The target is bacterial 6-carboxy-5,6,7,8-tetrahydropterin synthase.

Target sequence: MFHISKEFHFSASHQLTSLPPNHQCARQHGHNYIVVVELSAKELDALGFVRDYHDLAPLKRYIDESFDHRHLNDVLGHEKVTAECLARHFYEWCKARLPQTTAVRVSETPKTWAEYRP

Starting nanobody binder, numbered sequentially along the chain: QVQLVESGGGLAQAGGSLRLSCAASGRIDSTWSMAWFRQPPGKEREFVAAGVWSIGIKYYADSVKGRFTISRDNAKNTVYLQMNSLKPEDTAVYYCAATERLTLKNEELYDYWGQGTQVTVSS

Backbone model:
Amino acid sequence: MFHISKEFHFSASHQLTSLPPNHQCARQHGHNYIVVVELSAKELDALGFVRDYHDLAPLKRYIDESFDHRHLNDVLGHEKVTAECLARHFYEWCKARLPQTTAVRVSETPKTWAEYRP
Amino acid sequence: QVQLVESGGGLAQAGGSLRLSCAASGRIDSTWSMAWFRQPPGKEREFVAAGVWSIGIKYYADSVKGRFTISRDNAKNTVYLQMNSLKPEDTAVYYCAATERLTLKNEELYDYWGQGTQVTVSS
């Protein structure tokens, strides 16, 4: 099985409003997100690829238009948008368009990752 | 190719309930933003509720919070609006809308619209 991946970045903020008002996490927090999409295949195509990385350009446009430099609560209106939820969202988005999609990982910090691999 | 068909409108008494359905077809899936808007008689269309189910978010206009619930049946590709504690000011044509773009209440970003279903609430 061959695997390839591509990394995407966006900056966004969100606020957890389910906490007491003076709680540290109830304040607005800015994050630099990393999204890694994994594609896989048993066989390579005629050019020796799993998939052309250029085919991920629609995902980059989607991220740039919908997520980058946004306050996620204003765009999404949700108090509990976690890295796990984003990983599932981007996986479902990619899988519907790129059948070779096998996993998505999302990070809010360099040392912590959430992965959705169904 | 993409179509939205609303149903479930009708006449209700104040304090009553109705459930609207929006059957989606084509390539609409759980990553899309889907919403309900309404147009009261003689007024501009206004936001009611929206969601993006792959993220697990829902958002409501202040005027309907606690009374209306938006939901989705993934298997049927159908979005619902459960409308409880109806008031005469809820009288409107209700529209289902959808877009691949990520939004909740920004009407101009919704690309696909149903034809609407009339809800009338009498006092």

All structures and binding changes described here are computed predictions, not measurements.

## Variant 1

Binder Val52 grazes target His89, Tyr59 rests on target Gly77, and Leu104 lies against target Val75 and Leu76. Could Val52→Glu + Tyr59→Phe + Leu104→Ser give the binder a tighter hold?

No, the predicted hold is far looser, so the starting design stays. No reliable bound structure emerges, perhaps because serine cannot cover the hydrophobic pair as leucine does.

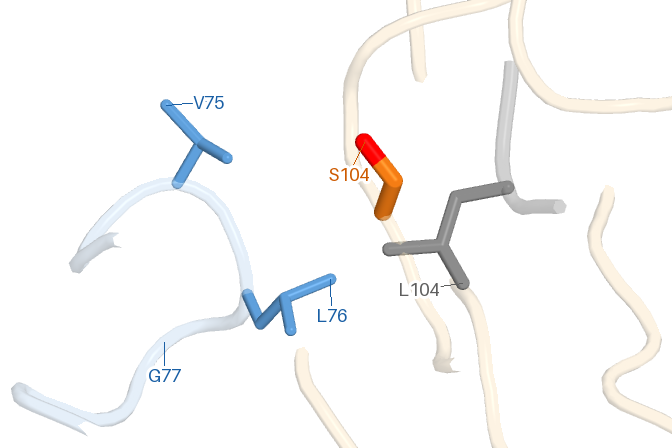
Leu104→Ser near target Val75, Leu76 and Gly77, with the old side chain gray, the new one orange and target residues blue. Throughout, dashed lines are the polar contacts of just the one model drawn; only those that persist from model to model count as bonds in the text.

## Variant 2

Binder Ser30 hydrogen-bonds to target Glu92, Ile55 touches target Val81 and His89, and Leu104 covers target Val75 and Leu76. Were the binder to carry Ser30→Thr + Ile55→Ser + Leu104→Pro, how would it fare?

Likely far worse than the start, with no dependable placement on the target. Replacing two large hydrophobic side chains at once may be responsible.

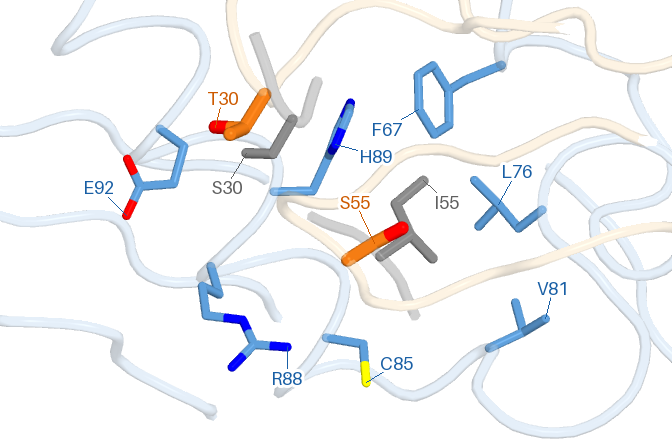
Ile55→Ser and Ser30→Thr near target Val81, His89 and Glu92.

## Variant 3

Binder Ser54 hydrogen-bonds to target Arg88 and His89, while Ile55 meets target Val81 and His89. Can I order Ser54→Pro + Ile55→Trp without worrying about losing binding?

No, predicted binding drops sharply, and the new contacts are uncertain. Proline lacks serine's hydrogen-bond donors, and tryptophan may be too bulky here.

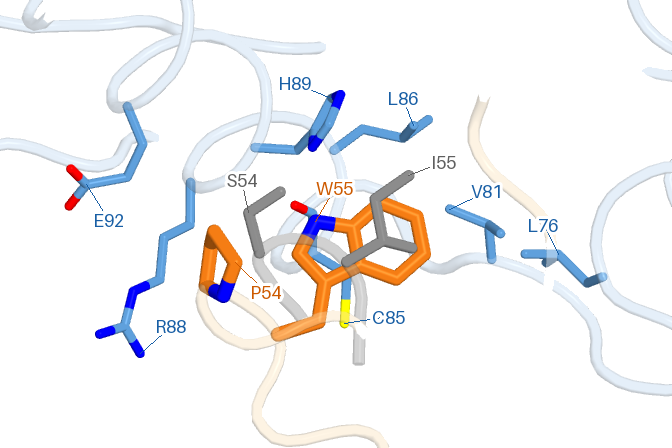
Ile55→Trp and Ser54→Pro near target Val81, Arg88 and His89.

## Variant 4

Binder Val52 skims target His89, Ser54 bonds with target Arg88 and His89, and Leu104 contacts target Val75 and Leu76. Is Val52→Ala + Ser54→Tyr + Leu104→Tyr a tighter or a looser binder than the start?

Much looser, the prediction says, and without a convincing bound arrangement. The two aromatic rings might crowd the interface.

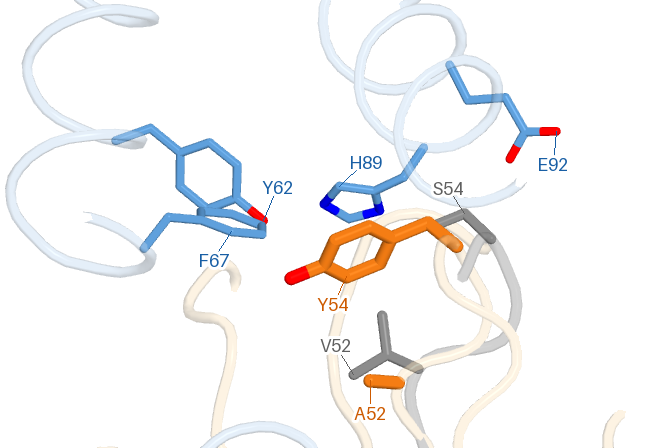
Ser54→Tyr and Val52→Ala, overlaid on the earlier design's pose, near target Phe67, His89 and Glu92.

## Variant 5

Binder Val52 and Arg101 brush target His89 and Ser66 respectively, and Ile55 leans on target Val81 and His89. True or false: Val52→Asn + Ile55→Tyr + Arg101→Thr changes binding very little.

False; modelled binding deteriorates greatly, and the start remains the best design so far. The binder's position is unresolved, though tyrosine may fit poorly in isoleucine's place.

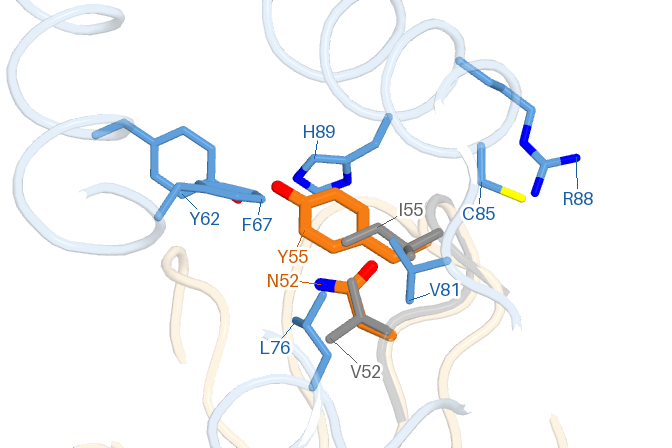
Ile55→Tyr and Val52→Asn, overlaid on the earlier design's pose, near target Phe67, Val81 and His89.

## Variant 6

Binder Asp29 just reaches target Ala96, while Leu102 makes a backbone hydrogen bond with target Ser66 and touches target Phe67, Val75 and Leu76. Does Asp29→Asn + Leu102→Val push affinity up or down?

Up, by prediction, and both mutations carry forward. Asn29 still grazes target Ala96, and Val102 sits against target Ser66, Phe67 and Val75. Binder Ile57 shifts from target Leu76 to Val75, and binder Leu104 also leaves Leu76. The shorter valine may seat CDR3 better, but neither mutation is tested alone.

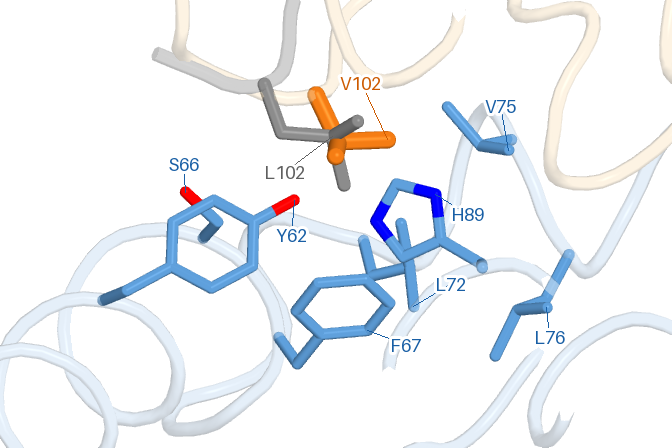
Leu102→Val near target Ser66, Phe67, Val75 and Leu76.

## Variant 7

Binder Asn29 and Lys58 lightly touch target Ala96 and Glu79 respectively, and Ile55 rests on target Val81 and His89. Could Asn29→Asp + Ile55→Leu + Lys58→Thr tighten the hold?

Yes, the computed hold is tighter, and all three are kept. Leu55 meets target Leu86 and His89, the restored Asp29 skims target Ala96, and Thr58 has no steady partner. Binder Ile57 loses target Val75. Leucine's different branching may suit this nonpolar patch, although the other mutations could contribute.

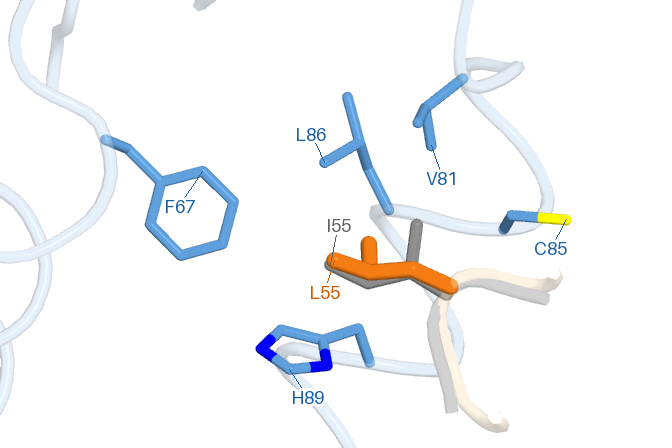
Ile55→Leu near target Val81, Leu86 and His89.

## Variant 8

Binder Leu55 contacts target Leu86 and His89, Val102 contacts target Ser66, Phe67 and Val75, and Thr103 grazes that same Val75. How would Leu55→Ile + Val102→Leu + Thr103→Ser fare against the best design so far?

Likely far worse, so it is set aside. Ile55 trades target Leu86 for Val81, and Ser103 brushes target Val75. Leu102 regains its hydrogen bond with target Ser66 and, like binder Leu104, touches target Leu76 again. The added contacts do not explain the loss, but it fits a preference for Leu55, Val102 or both.

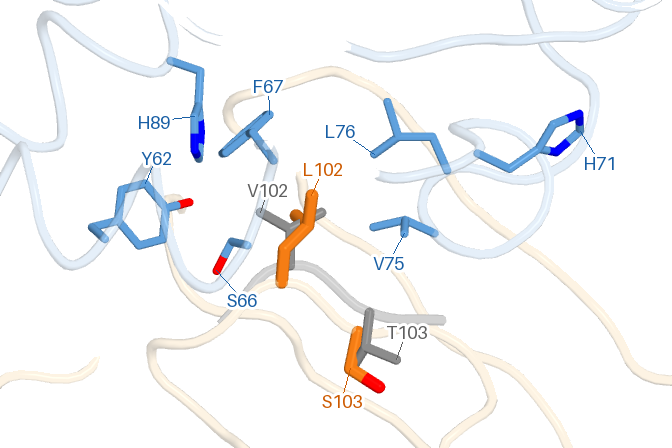
Val102→Leu and Thr103→Ser near target Ser66, Phe67, Val75 and Leu76.

## Variant 9

Binder Thr31 nestles against target His89, Glu92 and Trp93, and Leu55 against target Leu86 and His89. Can I order Thr31→Val + Leu55→Ile without risking binding?

No, binding is expected to fall steeply, and no trustworthy complex emerges. Valine is about threonine's size, so the lost hydroxyl may matter, as may the return to isoleucine.

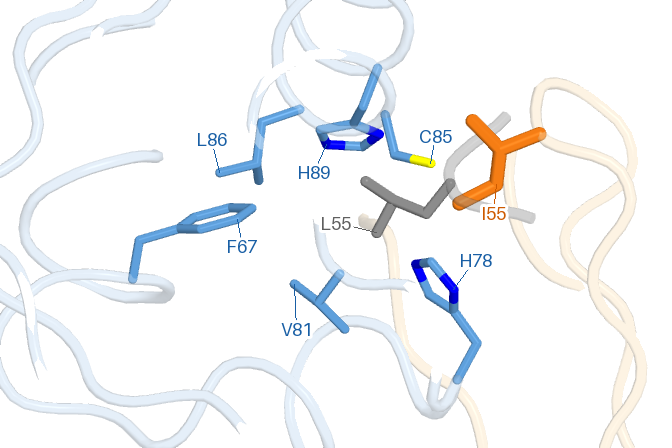
Leu55→Ile near target Val81, Leu86 and His89.

## Variant 10

Binder Thr31 touches target His89, Glu92 and Trp93, Leu55 touches target Leu86 and His89, and Glu100 forms a salt bridge with target Arg97. Does Thr31→Tyr + Leu55→Thr + Glu100→Val make a tighter or a looser binder?

Far looser in the prediction, with its placement in doubt. Losing the charge pair, shrinking the leucine or crowding position 31 could each contribute.

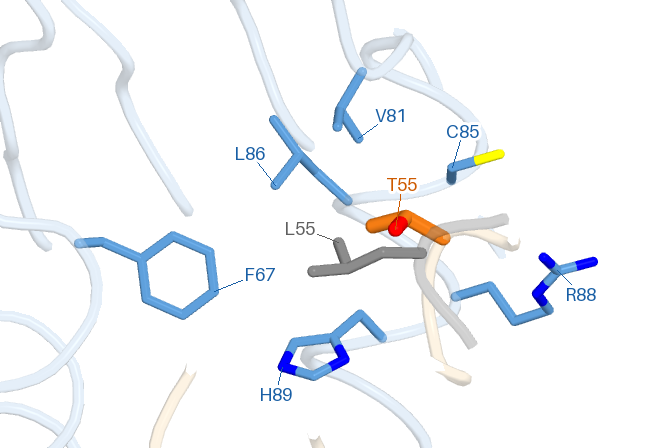
Leu55→Thr, overlaid on the earlier design's pose, near target Val81, Leu86 and His89.

## Variant 11

Binder Ser54 has a backbone hydrogen bond with target Arg88, and both hydrogen-bonds to and rests on target His89. True or false: Ser54→Ala changes binding very little.

False; predicted binding deteriorates severely, leaving no reliable bound structure. This lone mutation removes only a hydroxyl, which suggests that serine's side-chain hydrogen bonding helps anchor the binder.

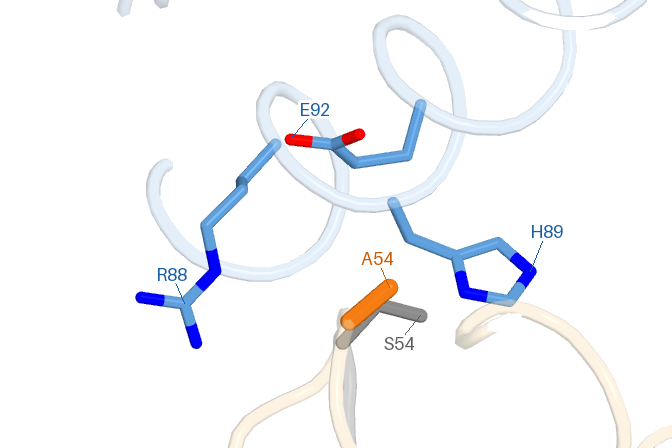
Ser54→Ala near target Arg88, His89 and Glu92.

## Variant 12

Binder Asp29 skims target Ala96, Ser30 hydrogen-bonds to target Glu92, and Ser54 to target Arg88 and His89. Would you say Asp29→Glu + Ser30→Arg + Ser54→Asn moves affinity up or down?

Down, by a large computed margin, and the new contacts cannot be assigned. The replacements for both serines are polar but may be too long to reproduce their bonds.

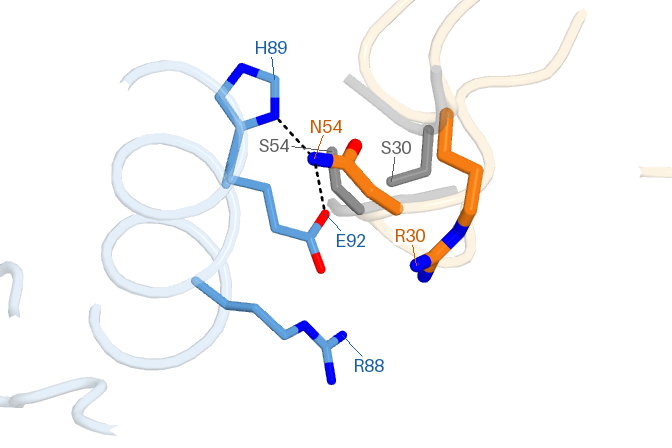
Ser54→Asn and Ser30→Arg near target Arg88, His89 and Glu92.

## Variant 13

Binder Thr31 lies on target His89, Glu92 and Trp93, and Ser54 bonds with target Arg88 and His89. Could Thr31→Asp + Ser54→Tyr give a tighter hold?

No, the modelled hold is much looser and the binding geometry unclear. Aspartate may repel target Glu92, and tyrosine probably cannot put its hydroxyl where serine's sits.

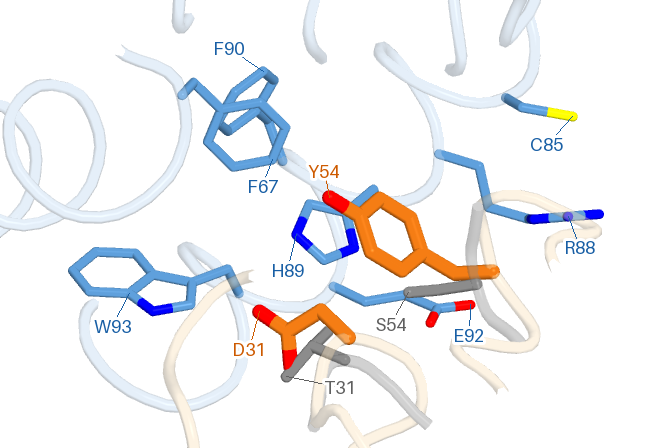
Ser54→Tyr and Thr31→Asp, overlaid on the earlier design's pose, near target Arg88, His89, Glu92 and Trp93.

## Variant 14

Binder Ser30 hydrogen-bonds to target Glu92, and Thr31 meets target His89, Glu92 and Trp93. Were the binder to carry Ser30→Val + Thr31→Arg, how would it compare with the best design so far?

Likely far worse, with no settled position on the target. Valine's side chain cannot hydrogen-bond, and arginine may overfill threonine's space.

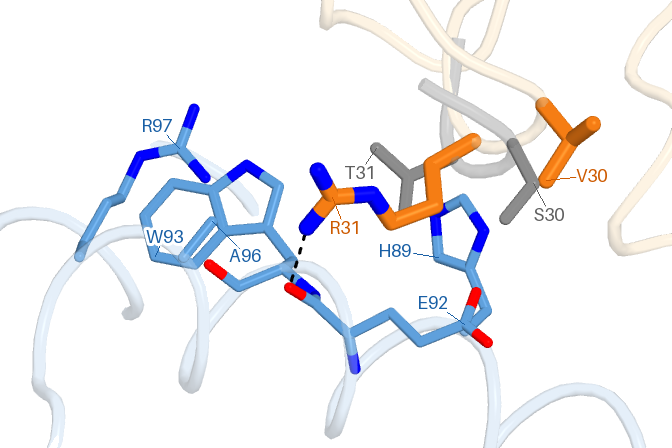
Thr31→Arg and Ser30→Val near target His89, Glu92 and Trp93.

## Variant 15

Binder Ser30 bonds with target Glu92, and Ser54 with target Arg88 and His89. Can I order Ser30→Tyr + Ser54→Gly without fear of weaker binding?

No, predicted binding drops heavily, so variant 7 remains the best design so far. Tyr30 hydrogen-bonds to and lies against target Glu92, but Gly54 only grazes target Cys85, Arg88 and His89. Binder Arg27 also comes close to target Arg97. The lost Ser54 bonds and repulsion between those two positive charges are plausible causes.

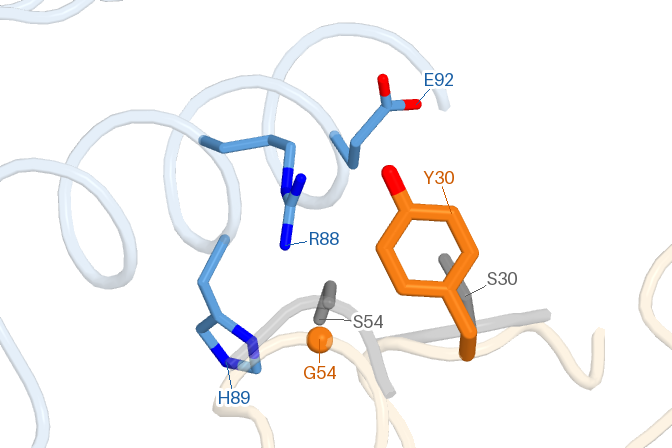
Ser54→Gly and Ser30→Tyr near target Arg88, His89 and Glu92.

## Variant 16

Binder Asn106 has no consistent contact with the target. Is the Asn106→Lys variant a tighter or a looser binder than the best design so far?

Tighter, according to the prediction, and the mutation is kept. Lys106 lies against target Asp74 and forms a salt bridge with it. Binder Tyr59 gains contact with target Glu79, and binder Arg101 with target Ser66 and His71. The long, positive side chain probably helps by reaching an acid that asparagine leaves unused.

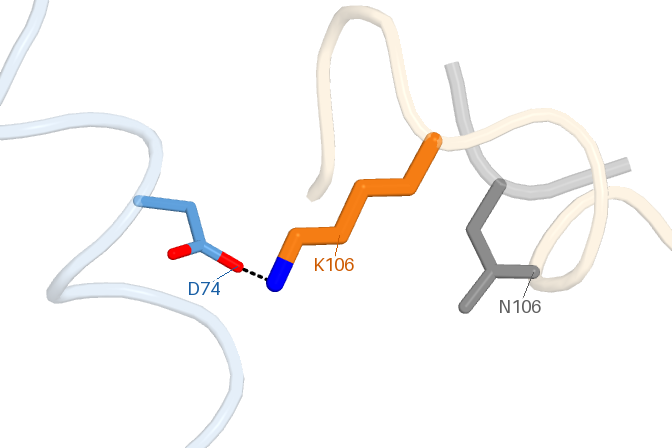
Asn106→Lys near target Asp74.

## Which design comes out best?

Variant 16 does, with far better predicted binding than the start and a confidently modelled interface. Its net mutations are Ile55→Leu + Lys58→Thr + Leu102→Val + Asn106→Lys.

Final sequence: QVQLVESGGGLAQAGGSLRLSCAASGRIDSTWSMAWFRQPPGKEREFVAAGVWSLGITYYADSVKGRFTISRDNAKNTVYLQMNSLKPEDTAVYYCAATERVTLKKEELYDYWGQGTQVTVSS

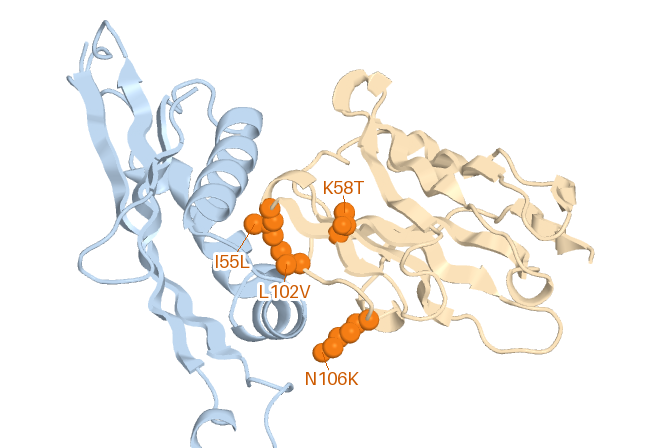
The whole final complex, with the target pale blue, the binder pale orange and side chains that differ from the start as orange spheres.

## What does this target want from a binder?

The predictions favor small hydroxyl-bearing side chains against the target helix that carries Arg88, His89, Glu92 and Trp93. The clearest case is binder Ser54, where even alanine is costly. Binder Ser30, Thr31 and Glu100, which pairs with target Arg97, also appear worth keeping, though they are only ever changed alongside other residues.

Nonpolar patches seem to prefer aliphatic side chains of a particular shape. In the final model, binder Leu55 meets target Phe67, Leu86 and His89, Val102 meets target Phe67 and Val75, and Leu104 meets target Val75 and His78. Lysine at binder position 106, opposite target Asp74, is the only predicted gain traced to a single mutation.

The predictions argue against replacing binder Ser54. More tentatively, they disfavor bulky or charged residues at binder position 31, aromatic or small polar ones at 55, and giving up leucine at 104.